# Replacements in a minibinder against an N-acetyltransferase domain-containing protein

How can a small helical protein grip a surface of loops and charged side chains? This site on an N-acetyltransferase domain-containing protein offered a loop bearing proline, histidine, glycine and lysines, flanked by both polar and nonpolar groups. Polar groups already bond well to water, so a binder that covers them has to supply suitable partners in return.

Target sequence: MVHLFEGDNMNIEYKETHDFTREQLEELFLSVEWSSGHYPDKLVIAMKNFKTVISAWDGDKLIGMICAMDDGIMNAYVHYLLVNPKYHGLKIGRTLVSMIKEHYKDYLRIAVIAYDKELHFYENCGFEKSKDASPMFITSLWT

Starting minibinder, 87 residues: SAAAALLAKFSPYYIEAVRGNAELVYDIVRTAGMSRAELEELVEDLAEDRGSKERISLLTYLLEEVAANDDGAAMKEFLRLMRRKVQ

Here is the predicted structure of the unmutated complex.
Amino acid sequence: MVHLFEGDNMNIEYKETHDFTREQLEELFLSVEWSSGHYPDKLVIAMKNFKTVISAWDGDKLIGMICAMDDGIMNAYVHYLLVNPKYHGLKIGRTLVSMIKEHYKDYLRIAVIAYDKELHFYENCGFEKSKDASPMFITSLWT
Amino acid sequence: SAAAALLAKFSPYYIEAVRGNAELVYDIVRTAGMSRAELEELVEDLAEDRGSKERISLLTYLLEEVAANDDGAAMKEFLRLMRRKVQ
Repeated sequence: MVHLFEGDNMNIEYKETHDFTREQLEELFLSVEWSSGHYPDKLVIAMKNFKTVISAWDGDKLIGMICAMDDGIMNAYVHYLLVNPKYHGLKIGRTLVSMIKEHYKDYLRIAVIAYDKELHFYENCGFEKSKDASPMFITSLWT
Repeated sequence: SAAAALLAKFSPYYIEAVRGNAELVYDIVRTAGMSRAELEELVEDLAEDRGSKERISLLTYLLEEVAANDDGAAMKEFLRLMRRKVQ
């Protein structure tokens, strides 16, 4: 997969780290127009507290990430999955999900709350839309 | 104009990221010697990542701009496939 675009186009590297600068997080989150990008200092702390953070890099540039919380044995919840729109079409989102699925392969449930426009993407990744459950929020951040 | 109306729907930061994507995709299609099947796969991957016809329309518009002087067969076929995605 990575070899489809070998040469001088780019090399995408994946890391498991919780350490990010506020500038890296701000740039990535605002590139996808997520309101959490207006709270980069909180994002730095949040990344240290997520149980699993997998990130995608173009050199020193953070271009994508997936973040999950878990209970250590049964349930994992993916809260952030984002890819800088400059890098769409390169299967980065699918790769991040694949890595999360491998990490949690022995868990009973991996959950995500998806926008309707993302349903096709997640279904192609092996998720199934709930038939009779709805997410419920108390929030001022709807993106 | 129609172009102005489309651009007004997106933030400047998002538009610049999508312009960068258009430039990246243009370079790939121009240089990689892609078969029609590979072009179709790229179109499907882009459409999947964008998630909406509006966002695919923005990318397609910017691709037309970036590739304005390219007469290559692969690029013409790629743009044709992209246009079909927004119809």

Every structure here, and every gain, loss or lack of change, was a computed estimate rather than a measurement. Each mutant was made from and compared with the incumbent, the best design up to that point. Residues belong to the binder unless marked as the target's.

Mutant 1. With p.Ser11Gln, p.Asn21Val and p.Asp49His, predicted binding was much weaker. Ser11 had hydrogen-bonded to target Glu33, Asn21 to the backbone of target Lys86 and His88, and Asp49 to that of target Gly89. The mutant could not be placed reliably, so disruption of these bonds was only a plausible explanation.

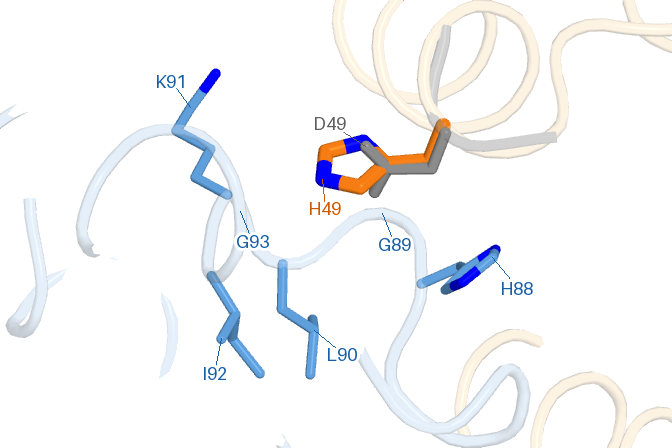
p.Asp49His overlaid on the earlier pose, with the old side chain gray, the new one orange and target residues, including His88 and Gly89, blue. Here and below, any dashes link polar atoms that lie close in one sampled model; some don't hold up in repeat predictions, and the text doesn't count them.

Mutant 2. The replacements p.Ile28Phe and p.Glu41Ser made the design far less likely to bind, by the model. Ile28 had rested against target Phe5, and Glu41 had formed a salt bridge with target Lys91. No dependable arrangement emerged; added bulk or lost charge could have been responsible.

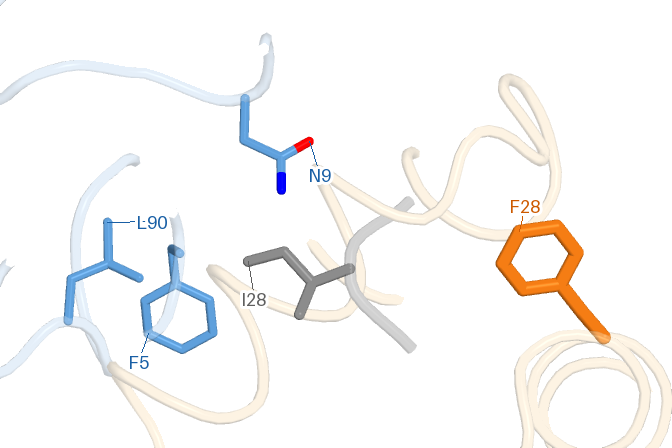
p.Ile28Phe overlaid on the earlier pose, with target Phe5, Asn9 and Leu90.

Mutant 3. Combining p.Leu24Met and p.Arg50Tyr improved predicted binding, and both were carried forward. The longer, flexible Met24 kept contact with target Met10 and reached target Leu90. Tyr50 still lay against target His88 but gave up arginine's hydrogen bonds, while Asn21 gained contact with target Pro85. Better packing may have outweighed the lost bonds.

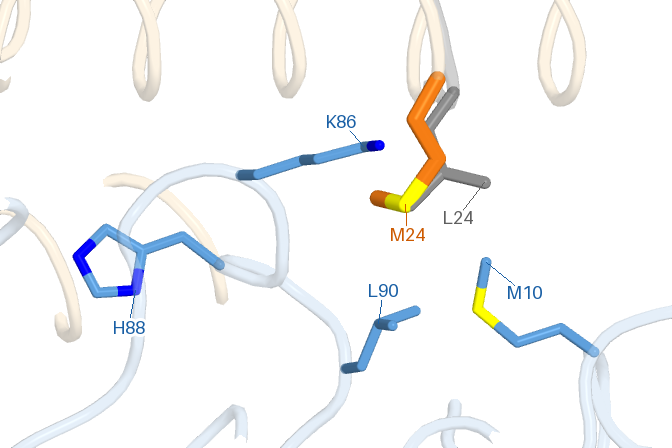
p.Leu24Met with target Met10, Lys86, His88 and Leu90.

Mutant 4. After p.Lys9Arg, p.Asp27Glu, p.Ile28Arg and p.Gly72Ser, predicted binding was stronger, and this mutant became the incumbent. Position 28 traded contact with target Phe5 for a hydrogen bond to the backbone of target Gly89, a natural role for arginine's long donor side chain. Met24 moved from target Leu90 to target Lys86 and Tyr87. The other replacements made no lasting contact, though their contribution could not be excluded.

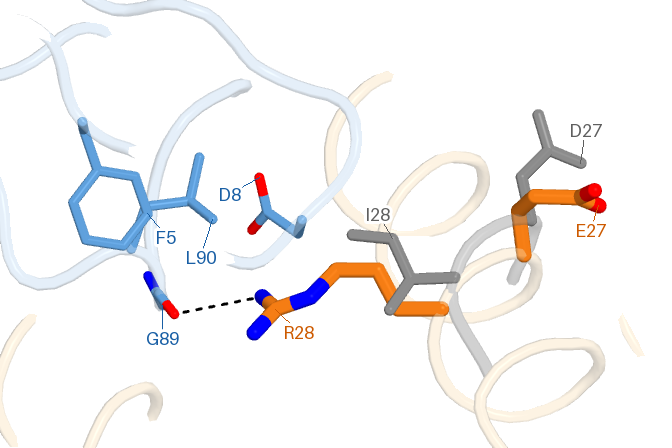
p.Ile28Arg and p.Asp27Glu with target Phe5, Asp8, Gly89 and Leu90.

Mutant 5. Introducing p.Leu7Glu, p.Tyr13Glu and p.Leu62Ala improved predicted binding, and all were kept. Glu13 touched target Leu30 as tyrosine had, and positions 7 and 62 had no steady partner. Phe10 gained contact with target Glu33, but Arg55 lost its salt bridge there and Ala17 its backbone hydrogen bond to target Lys86. These contacts did not readily explain the gain.

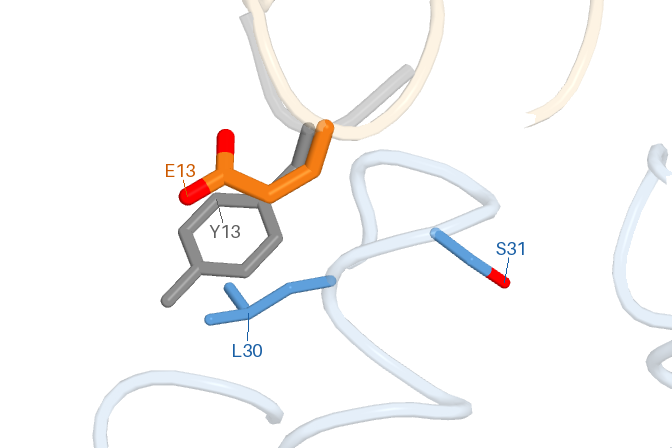
p.Tyr13Glu beside target Leu30 and Ser31.

Mutant 6. The pair p.Ala17Ser and p.Met24Arg reduced predicted binding. Ser17 stayed against target Pro85. Arg24 abandoned methionine's contacts with target Met10, Lys86 and Tyr87 for others, including a salt bridge with target Asp8, while Phe10, Glu13 and Asn21 lost packing. The new polar bonds apparently did not compensate.

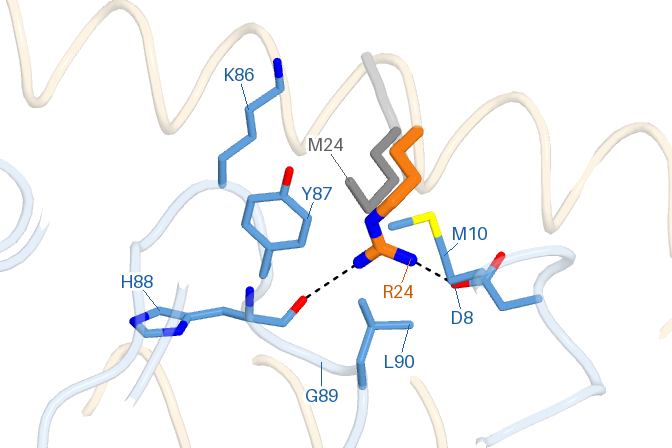
p.Met24Arg with target Asp8, Met10 and Lys86 through Leu90.

Mutant 7. With p.Ser11Glu, p.Glu13Met and p.Leu46Ser, predicted binding was weaker. Position 11 lost its side-chain hydrogen bond to target Glu33 and brought a like charge beside it. Leu46 had covered target His88 and Gly89, whereas the small serine only grazed the glycine. Either loss could have mattered; Met13 preserved the contact with target Leu30.

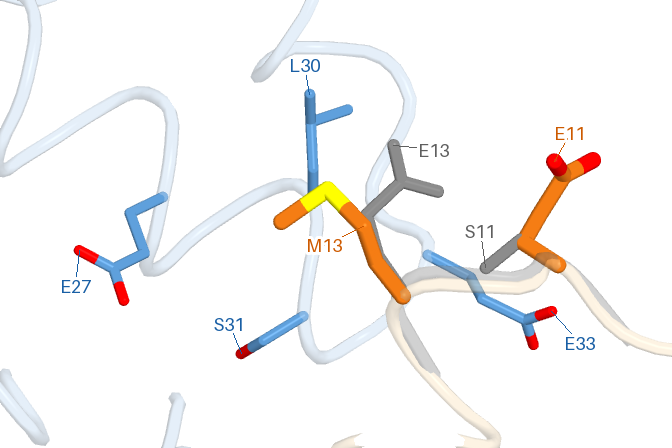
p.Ser11Glu and p.Glu13Met with target Glu27, Leu30, Ser31 and Glu33.

Mutant 8. Together, p.Phe10Met, p.Tyr26Phe and p.Glu27Ala left predicted binding essentially unchanged, so the incumbent stayed. The binder's new Met10 scarcely reached target Glu33, with which Arg55 regained a salt bridge. Positions 26 and 27 had no stable contacts before or after. The Phe10 ring seemed dispensable here.

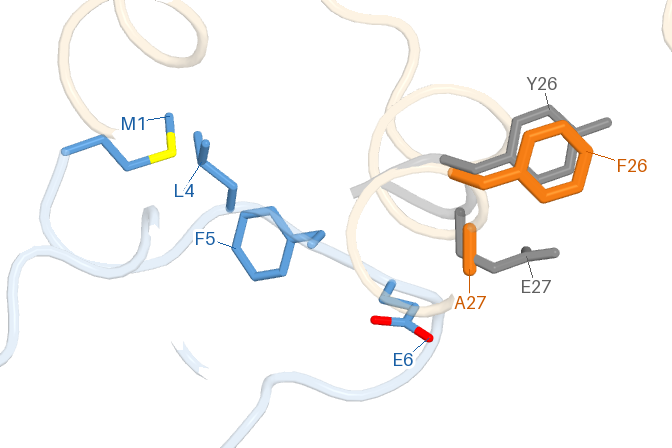
p.Glu27Ala and p.Tyr26Phe with target Met1, Leu4, Phe5 and Glu6.

Mutant 9. The replacements p.Tyr14Trp, p.Glu41Ala and p.Glu48Asp sharply reduced predicted binding. Trp14 kept tyrosine's partners, but Ala41 could not pair with target Lys91. The shorter Asp48 retained the salt bridge with target Arg94 and added a hydrogen bond to target His120, yet no longer packed against target Arg94 or Phe121. Lost charge pairing and shorter reach were both plausible costs.

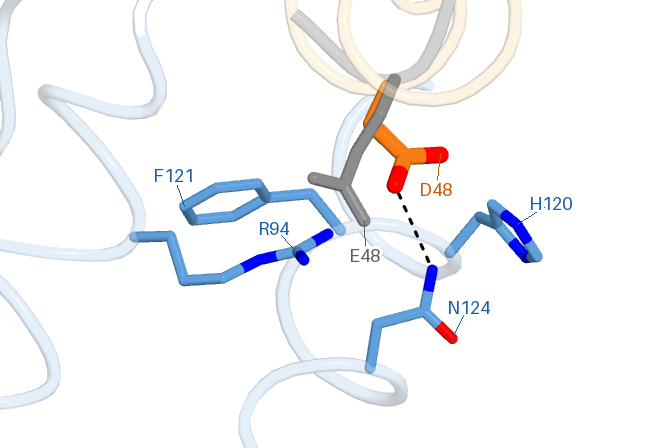
p.Glu48Asp among target Arg94, His120, Phe121 and Asn124.

Mutant 10. Carrying p.Glu13Tyr, p.Arg28Glu, p.Glu48Val and p.Asp49Tyr, this design was much less likely to bind, by the model. It yielded no trustworthy pose. Arg28 and Asp49 had bonded to the backbone of target Gly89, and Glu48 had paired with target Arg94, so several polar attachments were probably lost at once.

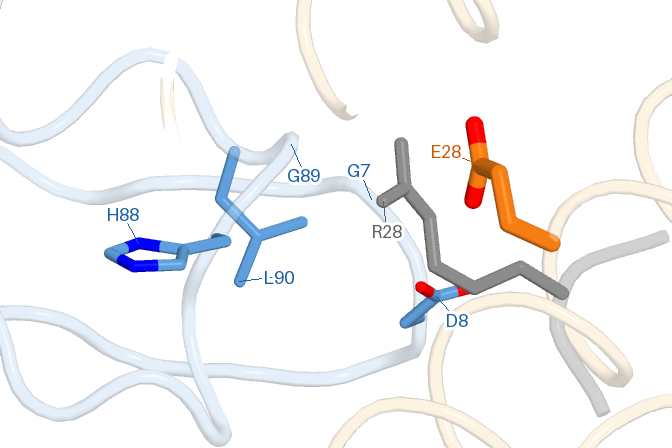
p.Arg28Glu with target Asp8, Gly89 and Leu90.

Mutant 11. After p.Glu27Ser and p.Glu48Ile, predicted binding was far weaker. Position 27 remained without a partner. Ile48 lay against target Gly93, Arg94 and Cys125 but could reproduce neither the salt bridge nor the hydrogen bond to target Asn124. The binder shifted, suggesting that nonpolar contact was a poor substitute here.

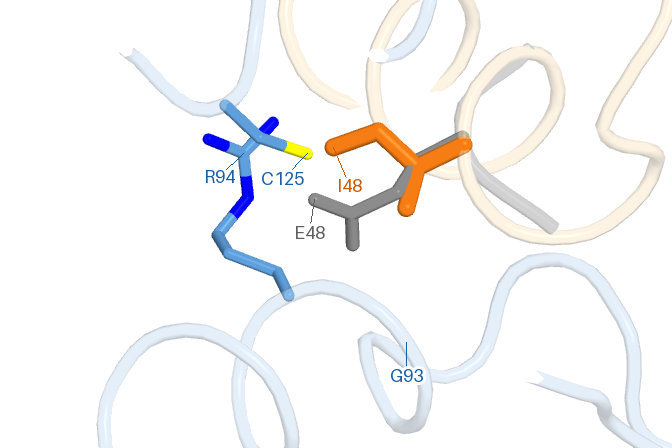
p.Glu48Ile with target Gly93, Arg94 and Cys125, the old binder overlaid on the new pose.

Mutant 12. Pairing p.Met24Arg with p.Leu46Lys greatly reduced predicted binding, and the binder's placement became uncertain. Both original side chains had provided nonpolar cover for the target loop. Positive charges may have been unwelcome near target Lys86 and Lys91, or costly to shield from water.

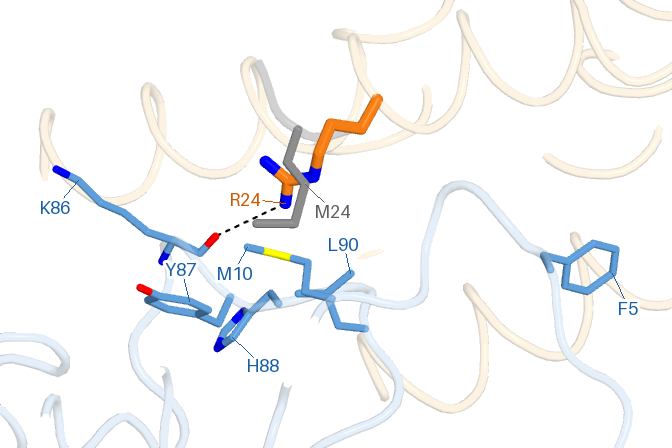
p.Met24Arg with target Met10, Lys86, Tyr87 and their neighbors.

Mutant 13. With p.Asn21His, p.Tyr50Val and p.Arg55Lys, predicted binding was much weaker. His21 bonded to the backbone of target Pro85 and His88 instead of target Lys86 and His88, and the short Val50 only brushed that histidine. Lys55 remained near the like-charged target Lys117 without packing against it. The binder moved, and Phe10 and Ser11 lost contacts with target Glu33, so local changes seemed to spread across the interface.

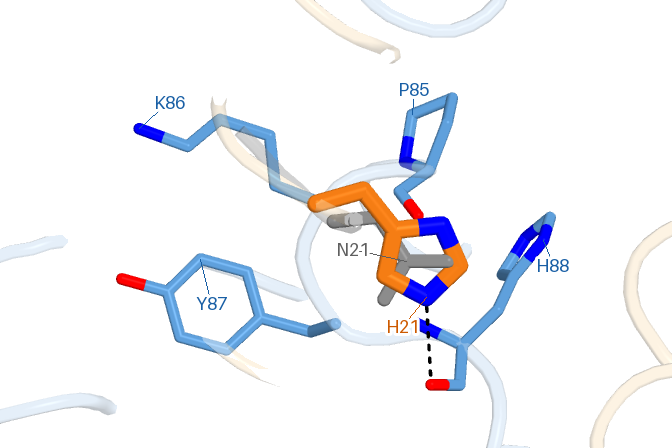
p.Asn21His beside target Pro85 through His88.

Mutant 14. The reversions p.Met24Leu and p.Ser72Gly made no clear difference to predicted binding and were not kept. Leu24 touched target Lys86 but lost target Met10 and Tyr87, while position 72 stayed out of contact. Ala17 recovered its backbone bond to target Lys86, perhaps offsetting the reduced packing.

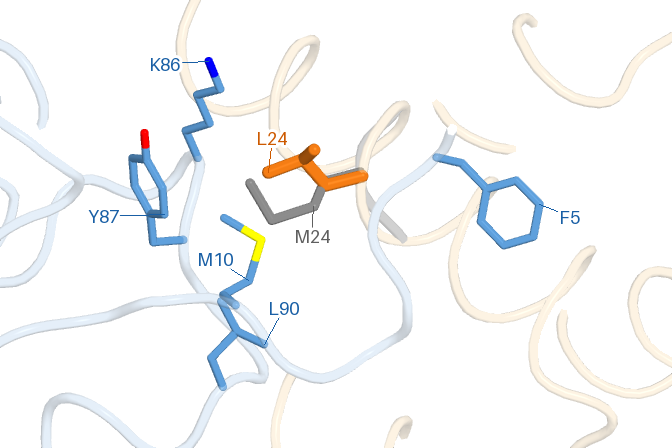
p.Met24Leu with target Met10, Lys86 and Tyr87.

Mutant 15. Bearing p.Met24Leu, p.Tyr26Phe and p.Tyr50Ile, this mutant was about as likely to bind as the incumbent, by the model, and did not displace it. Leu24 again met target Lys86, and Phe26 had no steady partner. Ile50 preserved packing against target His88, suggesting that sufficient bulk mattered more than an aromatic ring.

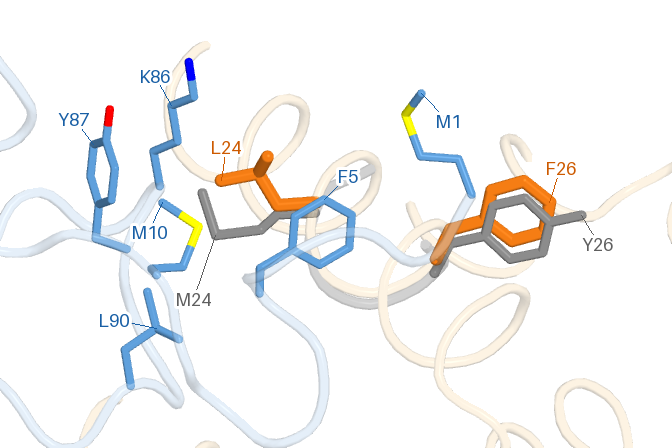
p.Met24Leu and p.Tyr26Phe with target Met1, Phe5, Met10, Lys86 and Tyr87.

Mutant 16. The combination of p.Glu23Ser, p.Glu48Lys and p.Val66Phe weakened predicted binding. Positions 23 and 66 made no lasting contact, but Lys48 lost glutamate's interactions and set a positive charge beside target Arg94. Asp45 formed a new salt bridge with that arginine, which may have softened the penalty.

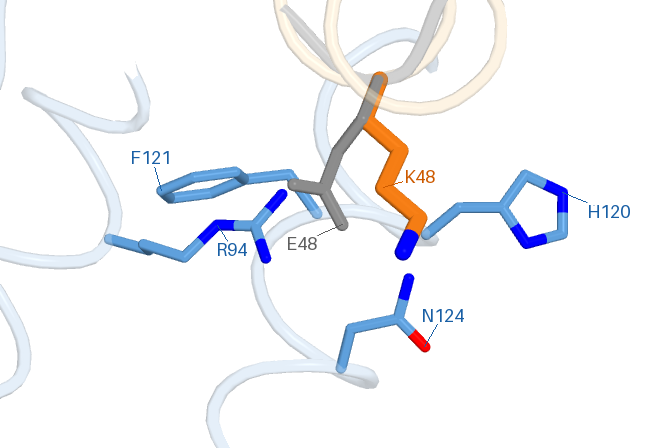
p.Glu48Lys among target Arg94, His120, Phe121 and Asn124.

Mutant 17. Following p.Phe10Trp, p.Ala17Gly, p.Asn21Tyr and p.Glu23Gln, predicted binding was greatly reduced, with no reliable complex to inspect. Ala17 and Asn21 had both sat against target Pro85. Glycine might have loosened the helix, and tyrosine was probably too large to reproduce asparagine's bonds to the target backbone.

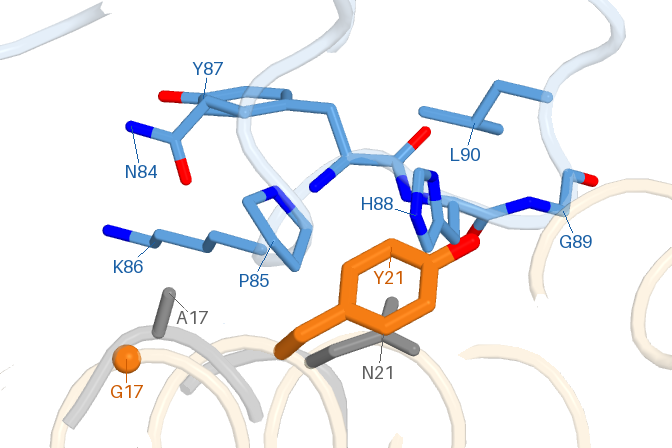
p.Asn21Tyr and p.Ala17Gly overlaid on the earlier pose, with target Asn84 through Leu90.

Mutant 18. With p.Glu13Arg and p.Met24Leu, predicted binding was about the same, and the incumbent remained. Arg13 kept contact with target Leu30 and added target Ser31; Leu24 retained target Met10 and Lys86 but lost target Tyr87. The tolerated charge reversal suggested that position 13 did not need an acid.

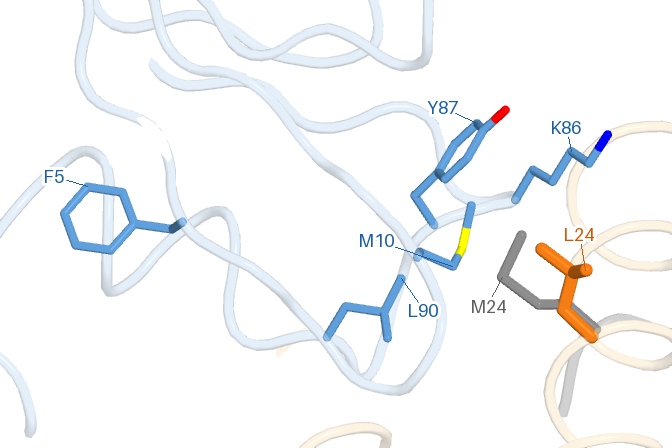
p.Met24Leu beside target Phe5, Met10, Lys86, Tyr87 and Leu90.

The best design overall was mutant 5, which also carried the replacements of mutants 3 and 4. Its predicted binding was far stronger than that of the start, and its interface was modelled with confidence.

Final sequence: SAAAALEARFSPEYIEAVRGNAEMVYERVRTAGMSRAELEELVEDLAEDYGSKERISLLTYALEEVAANDDSAAMKEFLRLMRRKVQ

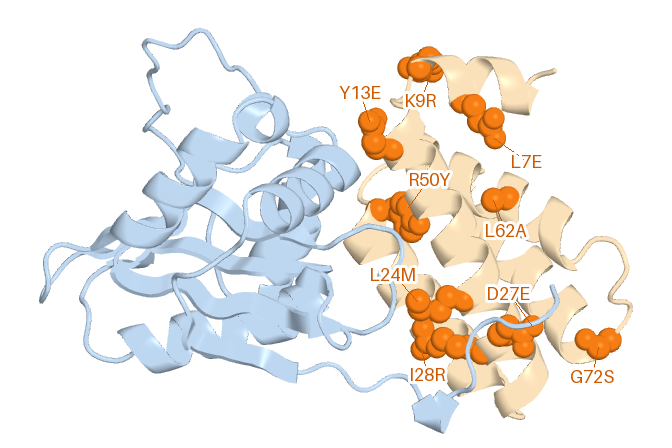
The final complex, with the target pale blue, the binder pale orange and side chains that differ from the start as orange spheres.

Against this target, the predictions favored hydrogen bonds to the target loop's backbone from Asn21, Arg28 and Asp49, together with an acidic helix face: Glu41 and Asp45 toward target Lys91, and Glu48 long enough to pair with target Arg94 while resting on target Phe121. They also favored nonpolar cover from methionine or leucine at 24, leucine at 46, and tyrosine or isoleucine at 50. Along the edge, Ser11 offered a hydroxyl to target Glu33, and Tyr14 and Ala17 lay against target Pro85. Positions 13, 26 and 27 appeared tolerant.

The predictions disfavored mutants that removed the acids at 41, 48 or 49, shortened Glu48, replaced Asn21, shrank position 46 to serine or 50 to valine, or put positive charge at 24 or 46. Because every mutant combined replacements, each of these preferences remained an inference.